The target was a DUF3969 family protein from Pseudomonas: MKMICVPLTLEAMRLLDINDCPDSLLETIHLTDEDYKKLLISGAVETINNTLGKIIDDYEDESINTNEDLIKALAIFKDHLTPENSSIMKKLIHLNTIAIKNHTGLFFFF

The starting antibody Fv, numbered sequentially along each chain, was: VH: DVQLQQSGAELVRPGASVKLSCKASGYTSTNLYSHWVKQTPVHGLEWIGAIDIKYGDTAYSQKFKGKATKTADKSSSTAYMELRSLTSEDSAVYYCTIDILQHRHPLYWGQGTLVTVSS VL: DIVMTQSPKSMSMSVGERVTLSCKASENVHKYLSWYQQKPEQSPKLLIYGASNRHTGVPDRFTGSGSATDFTLTLSSVQAEDLADYYCGQNRGDALTFGAGTKLELK

Computed backbone of the complex, before any changes:
């Protein structure tokens, strides 16, 4: 099962980097294969990769963890929101907002 | 320690419905992705479906669509599965299990619930 | 759904023998492959996760290996308490799918 998470504190982000973060210190969403397909079809992932120089794919983990990049990502997710993808895209927008508020990051485990 | 406590054994008649429960305790996170697994001697371990307890999103095996309905109660960390229109082929042990985020594997398994459908 | 194929279906062994169980996936599951042990009237118990990582408390005679589609579980020296059914399962896809199992029994 694919997932995206946000550490709720900077210490949680450090613990996540060493694979030792308690689940209670993360805000997490799970993606079905259908959710992942909708996210890819939206073009948001491709746009983030091209704009931010990221490699969000299903081969390795990736993150967006600077304030500047998180603000750009939030705009991209909002621009790619449709009725067809709203259930997953709204969750992503919410996580992105939490990451900005807590000065942490979006972490993709695909 | 995390424990999954499942509801007790069920003896039911064909055509009835049964609702099974699985309560997580000792788990401090709301990030609960719960699976249900059917076990029979003939088919072994069969995945029925899953539910994200926080968000209520569900996934179903194609075989069990229309047979099984999953719900959850986030406040009690409890997952439910209703099986409807029971036949003798639904007689099985039903397990619940919880995924662990960073390792993507079912770690915690309930004790199983035996469902026996007999006329 | 990703089909998991286990072999052999059953195996009779003497204590101290080396055992190798096979699990093959119908498509690439990367490392998201686990091995479970199940004794009569018990729940499955996790042995190996991520293809090769032993779960806490699992004896080092259990070794998982493989990646992508071909996986093995090796017991270097079978003990009487290892007599059980063994299942592989994958968690890469939406569906959590399992092999049909391998029964390990005493000769």
């Amino acid at each position: 099962m694919k997932m995206i998470c946000v550490p709720l504190t900077l210490e949680a982000m450090r613990l996540l980097d060493i694979n030792d973060c308690p689940d209670s210190l993360l805000e997490t969403i799970h993606l079905t294969d259908e959710d992942y397909k909708k996210l890819l079809i939206s073009g948001a992932v491709e746009t983030i990769n091209n704009t931010l120089g990221k490699i969000i794919d299903d081969y390795e983990d990736e993150s967006i963890n600077t304030n500047e990049d998180l603000i750009k990502a939030l705009a991209i997710f909002k621009d790619h929101l449709t009725p067809e993808n709203s259930s997953i895209m709204k969750k992503l927008i919410h996580l992105n907002t939490i990451a900005i508020k807590n000065h942490t990051g979006l972490f993709f485990f695909f | 320690d995390v424990q999954l406590q499942q509801s007790g054994a069920e003896l039911v008649r064909p055509g009835a419905s049964v609702k099974l429960s699985c309560k997580a305790s000792g788990y401090t996170s709301t990030n609960l992705y719960s699976h249900w697994v059917k076990q029979t001697p003939v088919h072994g371990l069969e995945w029925i479906g899953a539910i994200d307890i926080k968000y209520g999103d569900t996934a179903y095996s194609q075989k069990f669509k229309g047979k099984a309905t999953k719900t959850a109660d986030k406040s009690s960390s409890t997952a439910y599965m209703e099986l409807r229109s029971l036949t003798s082929e639904d007689s099985a042990v039903y397990y619940c299990t919880i995924d662990i985020l960073q390792h993507r594997h079912p770690l915690y398994w309930g004790q199983g619930t035996l469902v026996t459908v007999s006329s | 759904d990703i089909v998991m194929t286990q072999s052999p279906k059953s195996m009779s062994m003497s204590v101290g023998e080396r055992v190798t169980l096979s699990c093959k996936a119908s498509e690439n599951v990367h490392k998201y492959l686990s091995w479970y042990q199940q004794k009569p009237e018990q729940s499955p118990k996790l042995l190996i996760y991520g293809a090769s990582n032993r779960h806490t408390g699992v004896p080092d005679r259990f070794t998982g290996s493989g990646s992508a589609t071909d996986f093995t579980l090796t017991l270097s020296s079978v003990q009487a308490e290892d007599l059980a059914d063994y299942y592989c399962g994958q968690n890469r896809g939406d569906a959590l799918t399992f092999g049909a199992g391998t029964k390990l029994e005493l000769k």

All structures and binding effects described here were predicted by computer, not measured in a laboratory.

We began with VH Ser29Tyr/Asn31Thr/Asp52Met. Ser29 had rested against target Asp23, Asn31 had hydrogen-bonded to the target backbone at Asp23, Leu26 and Thr28, and Asp52 to target His30. Incorporating these changes reduced predicted affinity sharply, and no reliable complex emerged. Disturbing several polar contacts at once may have been too much.

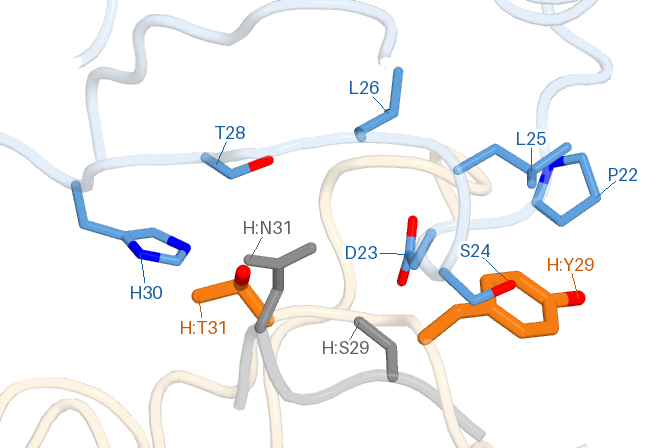
VH Asn31Thr/Ser29Tyr on the earlier pose near target Asp23, Leu26 and Thr28, with old side chains gray, new ones orange and target residues blue. Here and below, any dashes link polar atoms that lie close in one sampled model; the text follows the consensus of the predictions, so the two can differ.

Next came VH Asp99Glu with VL Ala51Ile, where neither original residue had touched the target consistently. What we saw was tighter predicted binding, and this became the working design. Glu99 hydrogen-bonded to target His30, plausibly through its longer reach, and nearby VH Gln102 engaged target Leu16 and Asn19. Ile51 made no steady contact, though its contribution could not be separated.

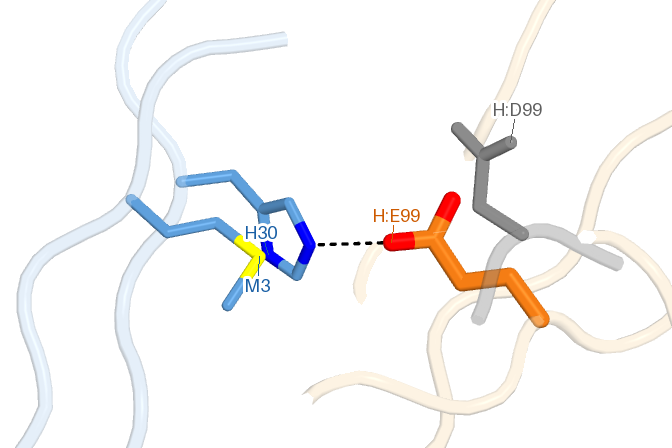
VH Asp99Glu beside target Met3 and His30.

We then tried VH Asn31Thr with VL Asp94Ser. Asn31 had held the backbone of target Thr28, while Asp94 had lain against target Thr32 and Asp33, hydrogen-bonding to the latter's backbone despite their like charges. This sequence bound more loosely in the model. Ser94 hydrogen-bonded to Asp33 but lost the packing, and Thr31 only grazed Thr28. Either shorter side chain could have been responsible.

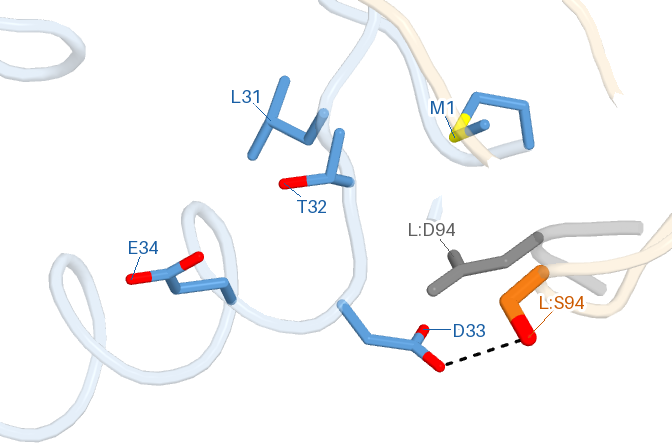
VL Asp94Ser beside target Thr32 and Asp33.

VH Asn31Ser/Tyr55Arg altered the same asparagine along with a tyrosine that had hydrogen-bonded to target Glu27 and leaned on Ile29 and Lys91. The predicted outcome was a large loss, with no dependable pose. Arginine may have been repelled by Lys91, and serine may have fallen short of the target backbone.

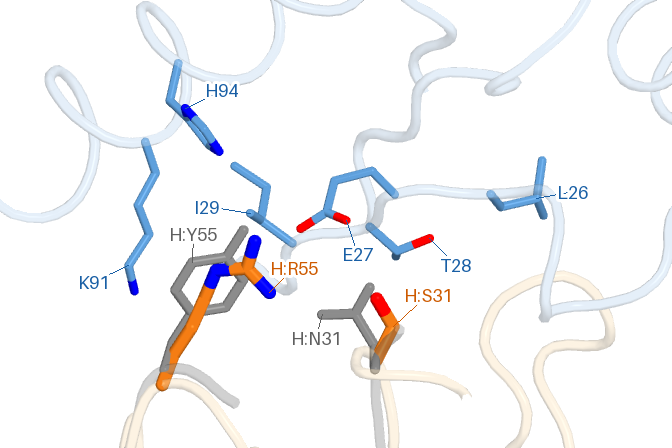
VH Tyr55Arg/Asn31Ser on the earlier pose near target Glu27, Thr28, Ile29 and Lys91.

Another variant combined VH Pro106Ala with VL His30Tyr/Tyr32Phe. Pro106 had made no steady contact, His30 had packed against target Tyr59, and Tyr32 had just brushed target Asp61 and Phe109. The modelled complex appeared more stable, and we carried all three changes forward. Both new rings met Tyr59, suggesting a favorable aromatic cluster, while Ala106 stayed clear of the target. VH Ser29 and Asn31 gained hydrogen bonds to target Asp23, although Glu99 lost its bond to target His30.

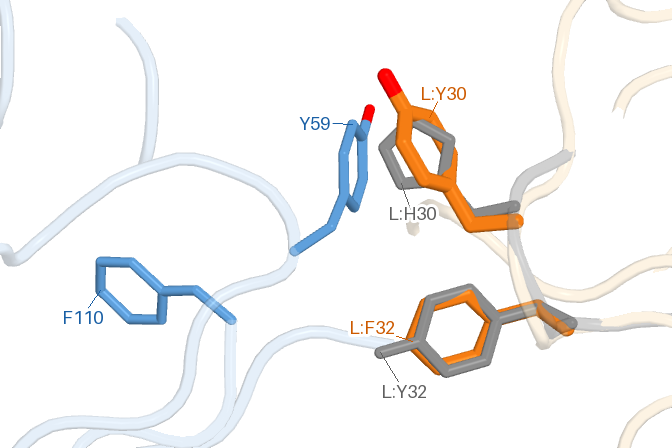
VL His30Tyr/Tyr32Phe near target Tyr59 and Phe110, with the old binder laid onto the new pose.

We followed with VH Leu32Pro/Leu101His and VL Tyr30Phe. Leu32 had skimmed target His30, Leu101 had nestled against target Met3, Cys5 and Phe109, and Tyr30 against target Tyr59. Incorporating these changes left predicted affinity about the same, so the working design stood. Phe30 kept the ring contact, Pro32 remained peripheral, and His101 traded Cys5 and Phe109 for Asp23. Gains and losses may have cancelled.

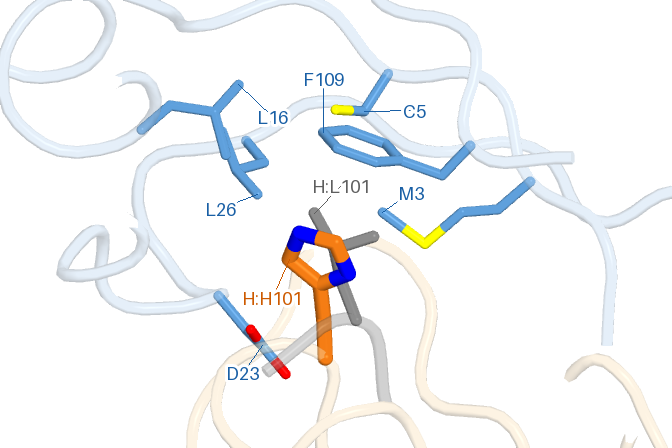
VH Leu101His near target Met3, Cys5, Asp23 and Phe109.

Then came VH Asn31Ile/Tyr33Asn with VL Arg92Gln. Asn31 had bonded to target Asp23, Leu26 and Thr28, Tyr33 had covered target Met1 and His30, and Arg92 had hydrogen-bonded and packed against target Tyr59. What we saw was far looser predicted binding and no trustworthy pose. Isoleucine's side chain cannot hydrogen-bond and asparagine covers less than a ring, but no single change could be blamed.

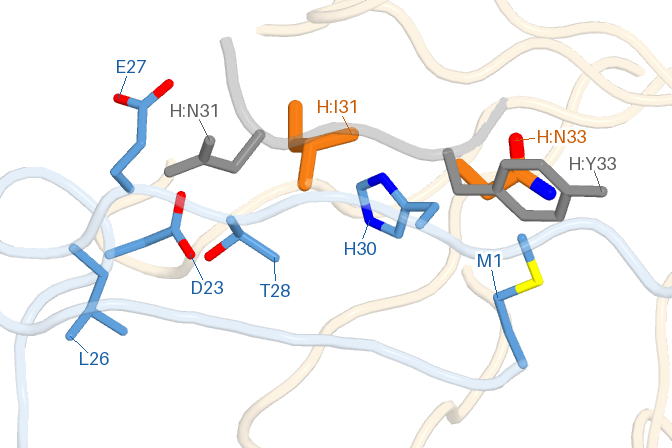
VH Asn31Ile/Tyr33Asn on the earlier pose near target Met1, Asp23, Thr28 and His30.

VH Asn31Thr returned, now with VL Asn91Tyr, at a position that had formed a backbone-to-backbone hydrogen bond with target Met1. This sequence was predicted to bind more loosely. Tyr91 preserved that bond, which needs no particular side chain. Thr31 still touched target Asp23 and Thr28 but lost asparagine's bonds to the backbone, making the missing amide the likelier cause.

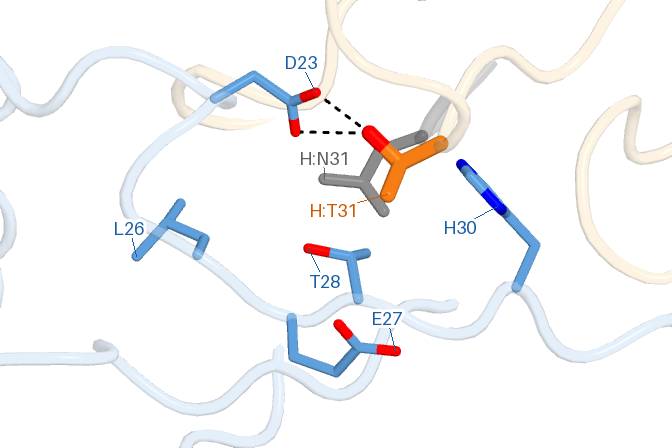
VH Asn31Thr beside target Asp23, Leu26 and Thr28.

In VH Tyr33Gln/Gln102His, we replaced the ring over target Met1 and His30 and a glutamine that had hydrogen-bonded to the backbone of target Cys21. The computed outcome was a heavy loss, with no convincing pose. Both variants lacking Tyr33 had now fared badly, hinting that its ring mattered, though neither tested it alone.

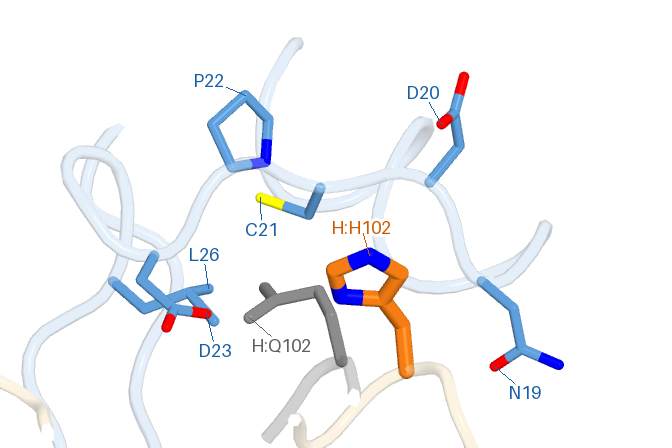
VH Gln102His near target Asn19, Asp20 and Cys21.

We next combined VH Leu32Ala, at a residue that had hardly touched target His30, with VL Phe32Glu, at one that had packed against target Tyr59. The predicted complex appeared less stable than the working design. Ala32 stayed marginal, Glu32 found no steady partner, and VL Arg92 also let go of Tyr59. Replacing a ring with a charge probably disrupted the cluster.

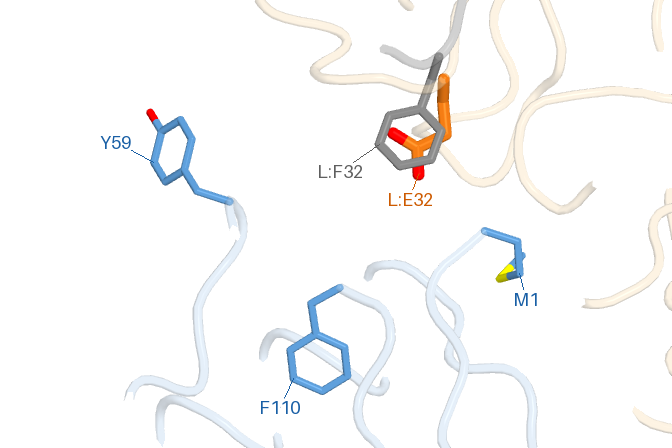
VL Phe32Glu near target Met1, Tyr59 and Phe110.

VH His105Thr changed a CDR-H3 residue that had made no lasting target contact. Incorporating it boosted predicted affinity, and it joined the working design. Thr105 made no steady contact either, while VH Gln102 gained packing against target Asn19 and VH Leu101 lost target Cys5. The contacts did not clearly explain the gain, which may have come from loop shape.

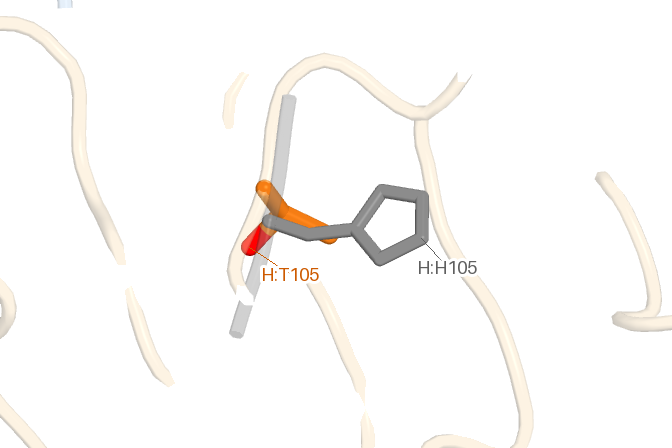
VH His105Thr, with no target residue near enough to draw.

VL Tyr30His restored the starting residue where tyrosine had lain against target Tyr59. What we saw was looser binding in the model, and we kept tyrosine. Histidine still touched Tyr59, but VL Arg92 lost its hydrogen bond there. The larger ring probably supported both the packing and the neighboring arginine.

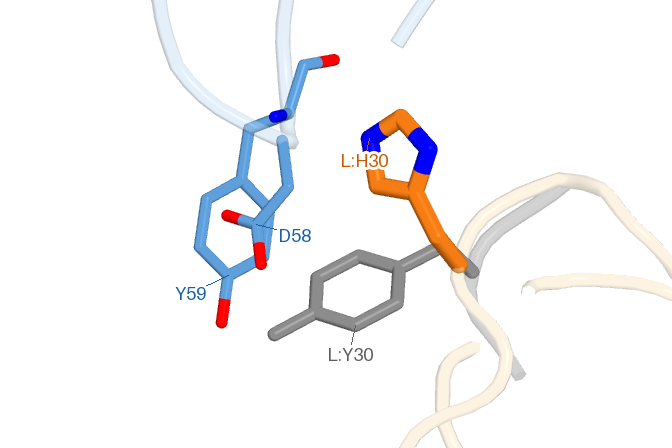
VL Tyr30His beside target Asp58 and Tyr59.

VL Asp94Asn removed the charge from a residue that had packed against target Thr32 and Asp33 and hydrogen-bonded with the latter. This sequence bound more loosely, according to the prediction. Asn94 kept the packing and the bond to Asp33's backbone, but lost one made by its own backbone. Local geometry apparently mattered more than relieving the repulsion.

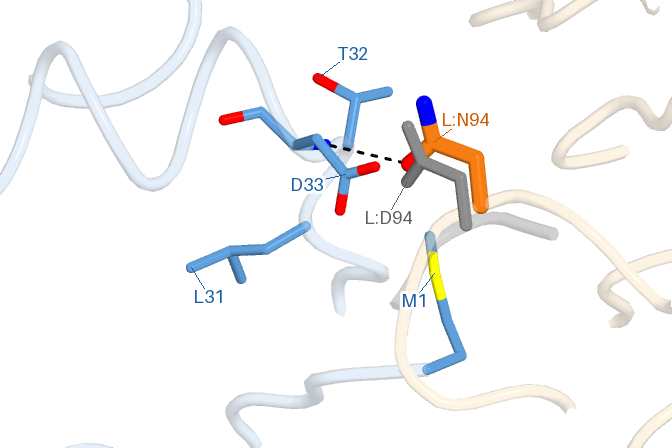
VL Asp94Asn beside target Thr32 and Asp33.

VH Arg104Gly removed a side chain that had formed a salt bridge with target Asp61, packed against Phe109 and hydrogen-bonded to its backbone. The predicted outcome was a steep loss, leaving no reliable pose. This single change marked arginine as a likely anchor, although glycine may also have loosened the loop.

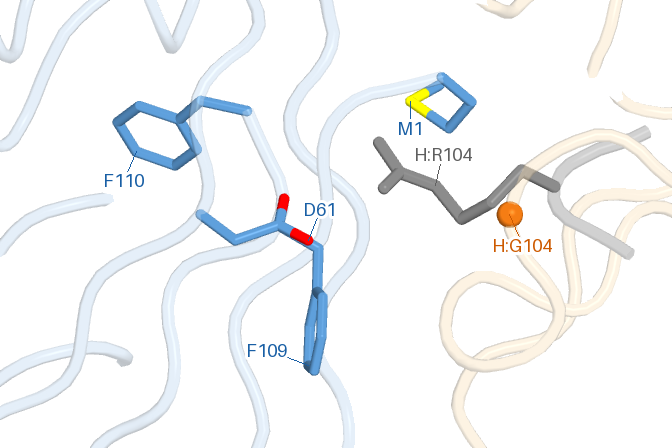
VH Arg104Gly on the earlier pose near target Asp61 and Phe109.

We also tried VH Tyr55Arg/Arg104Leu with VL Asp94Ser. Tyr55 had contacted target Glu27, Ile29 and Lys91, Arg104 had held Asp61 and Phe109, and Asp94 had met Thr32 and Asp33. The modelled complex appeared far less stable, and its pose was uncertain. Leucine could not supply arginine's salt bridge, but the other changes had also featured in weaker variants and may have shared the blame.

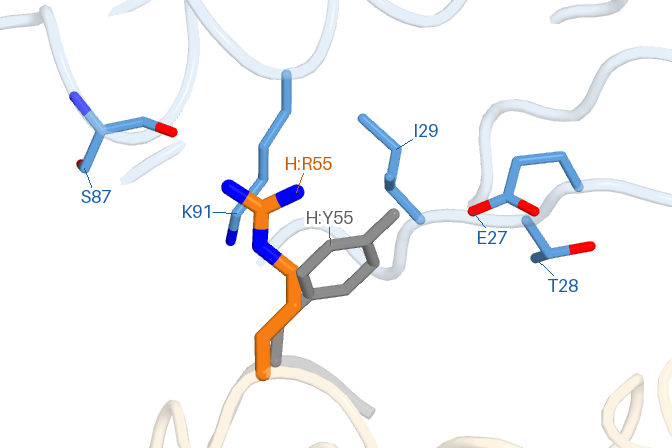
VH Tyr55Arg on the earlier pose near target Glu27, Ile29 and Lys91.

VL Tyr30Thr put a small, branched residue in place of the ring against target Tyr59. Incorporating it reduced predicted affinity greatly. Thr30 made no steady contact, VL Phe32 lost its packing on Tyr59, and VL Arg92 lost its hydrogen bond. The cluster seemed to depend on a ring here, with tyrosine ahead of histidine and threonine well behind.

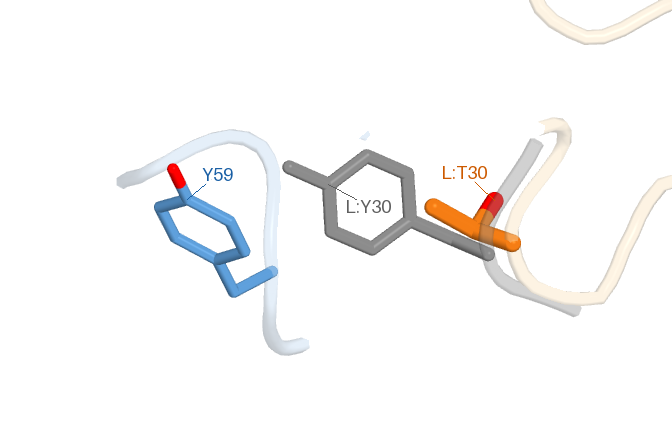
VL Tyr30Thr near target Tyr59.

The best design carried VH Asp99Glu/His105Thr/Pro106Ala and VL His30Tyr/Tyr32Phe/Ala51Ile. It was predicted to bind far better than the start, with a confidently modelled interface.

Its sequence was: VH: DVQLQQSGAELVRPGASVKLSCKASGYTSTNLYSHWVKQTPVHGLEWIGAIDIKYGDTAYSQKFKGKATKTADKSSSTAYMELRSLTSEDSAVYYCTIEILQHRTALYWGQGTLVTVSS VL: DIVMTQSPKSMSMSVGERVTLSCKASENVYKFLSWYQQKPEQSPKLLIYGISNRHTGVPDRFTGSGSATDFTLTLSSVQAEDLADYYCGQNRGDALTFGAGTKLELK

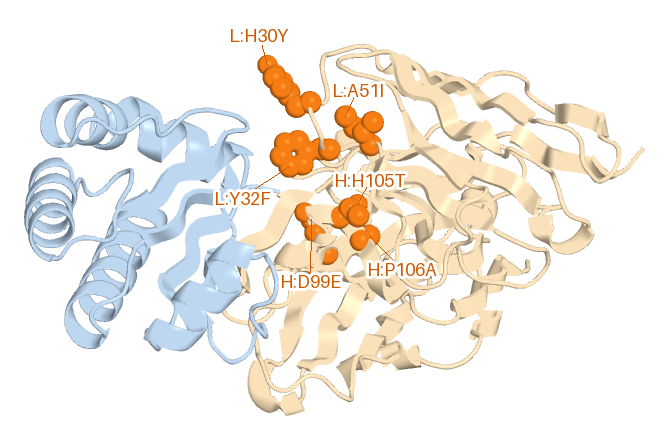
The whole final complex, with the target pale blue, the binder pale orange and the changed side chains as orange spheres.

So what did this target want? The predictions favored aromatic rings at VL 30 and 32 around target Tyr59, supported by VL Arg92, and a long, positive arginine at VH 104 for target Asp61 and Phe109. They favored aspartate at VL 94 despite the nearby target Asp33, and threonine over histidine at VH 105, away from direct contact.

On evidence from combined changes, they also favored VH Asn31 for hydrogen bonds to the target backbone, VH Tyr33 over target Met1 and His30, and VH Tyr55 against target Glu27, Ile29 and Lys91. VH Glu99 ended up beside target Met1 and Met3, and the untested salt bridges from VH Lys54 to target Glu27 and VH Asp57 to target Lys91 remained in place.

The predictions argued against shrinking or charging the rings around Tyr59, giving up the VH 31 amide or the VH 104 arginine, and neutralizing an acid merely because another acid sat nearby.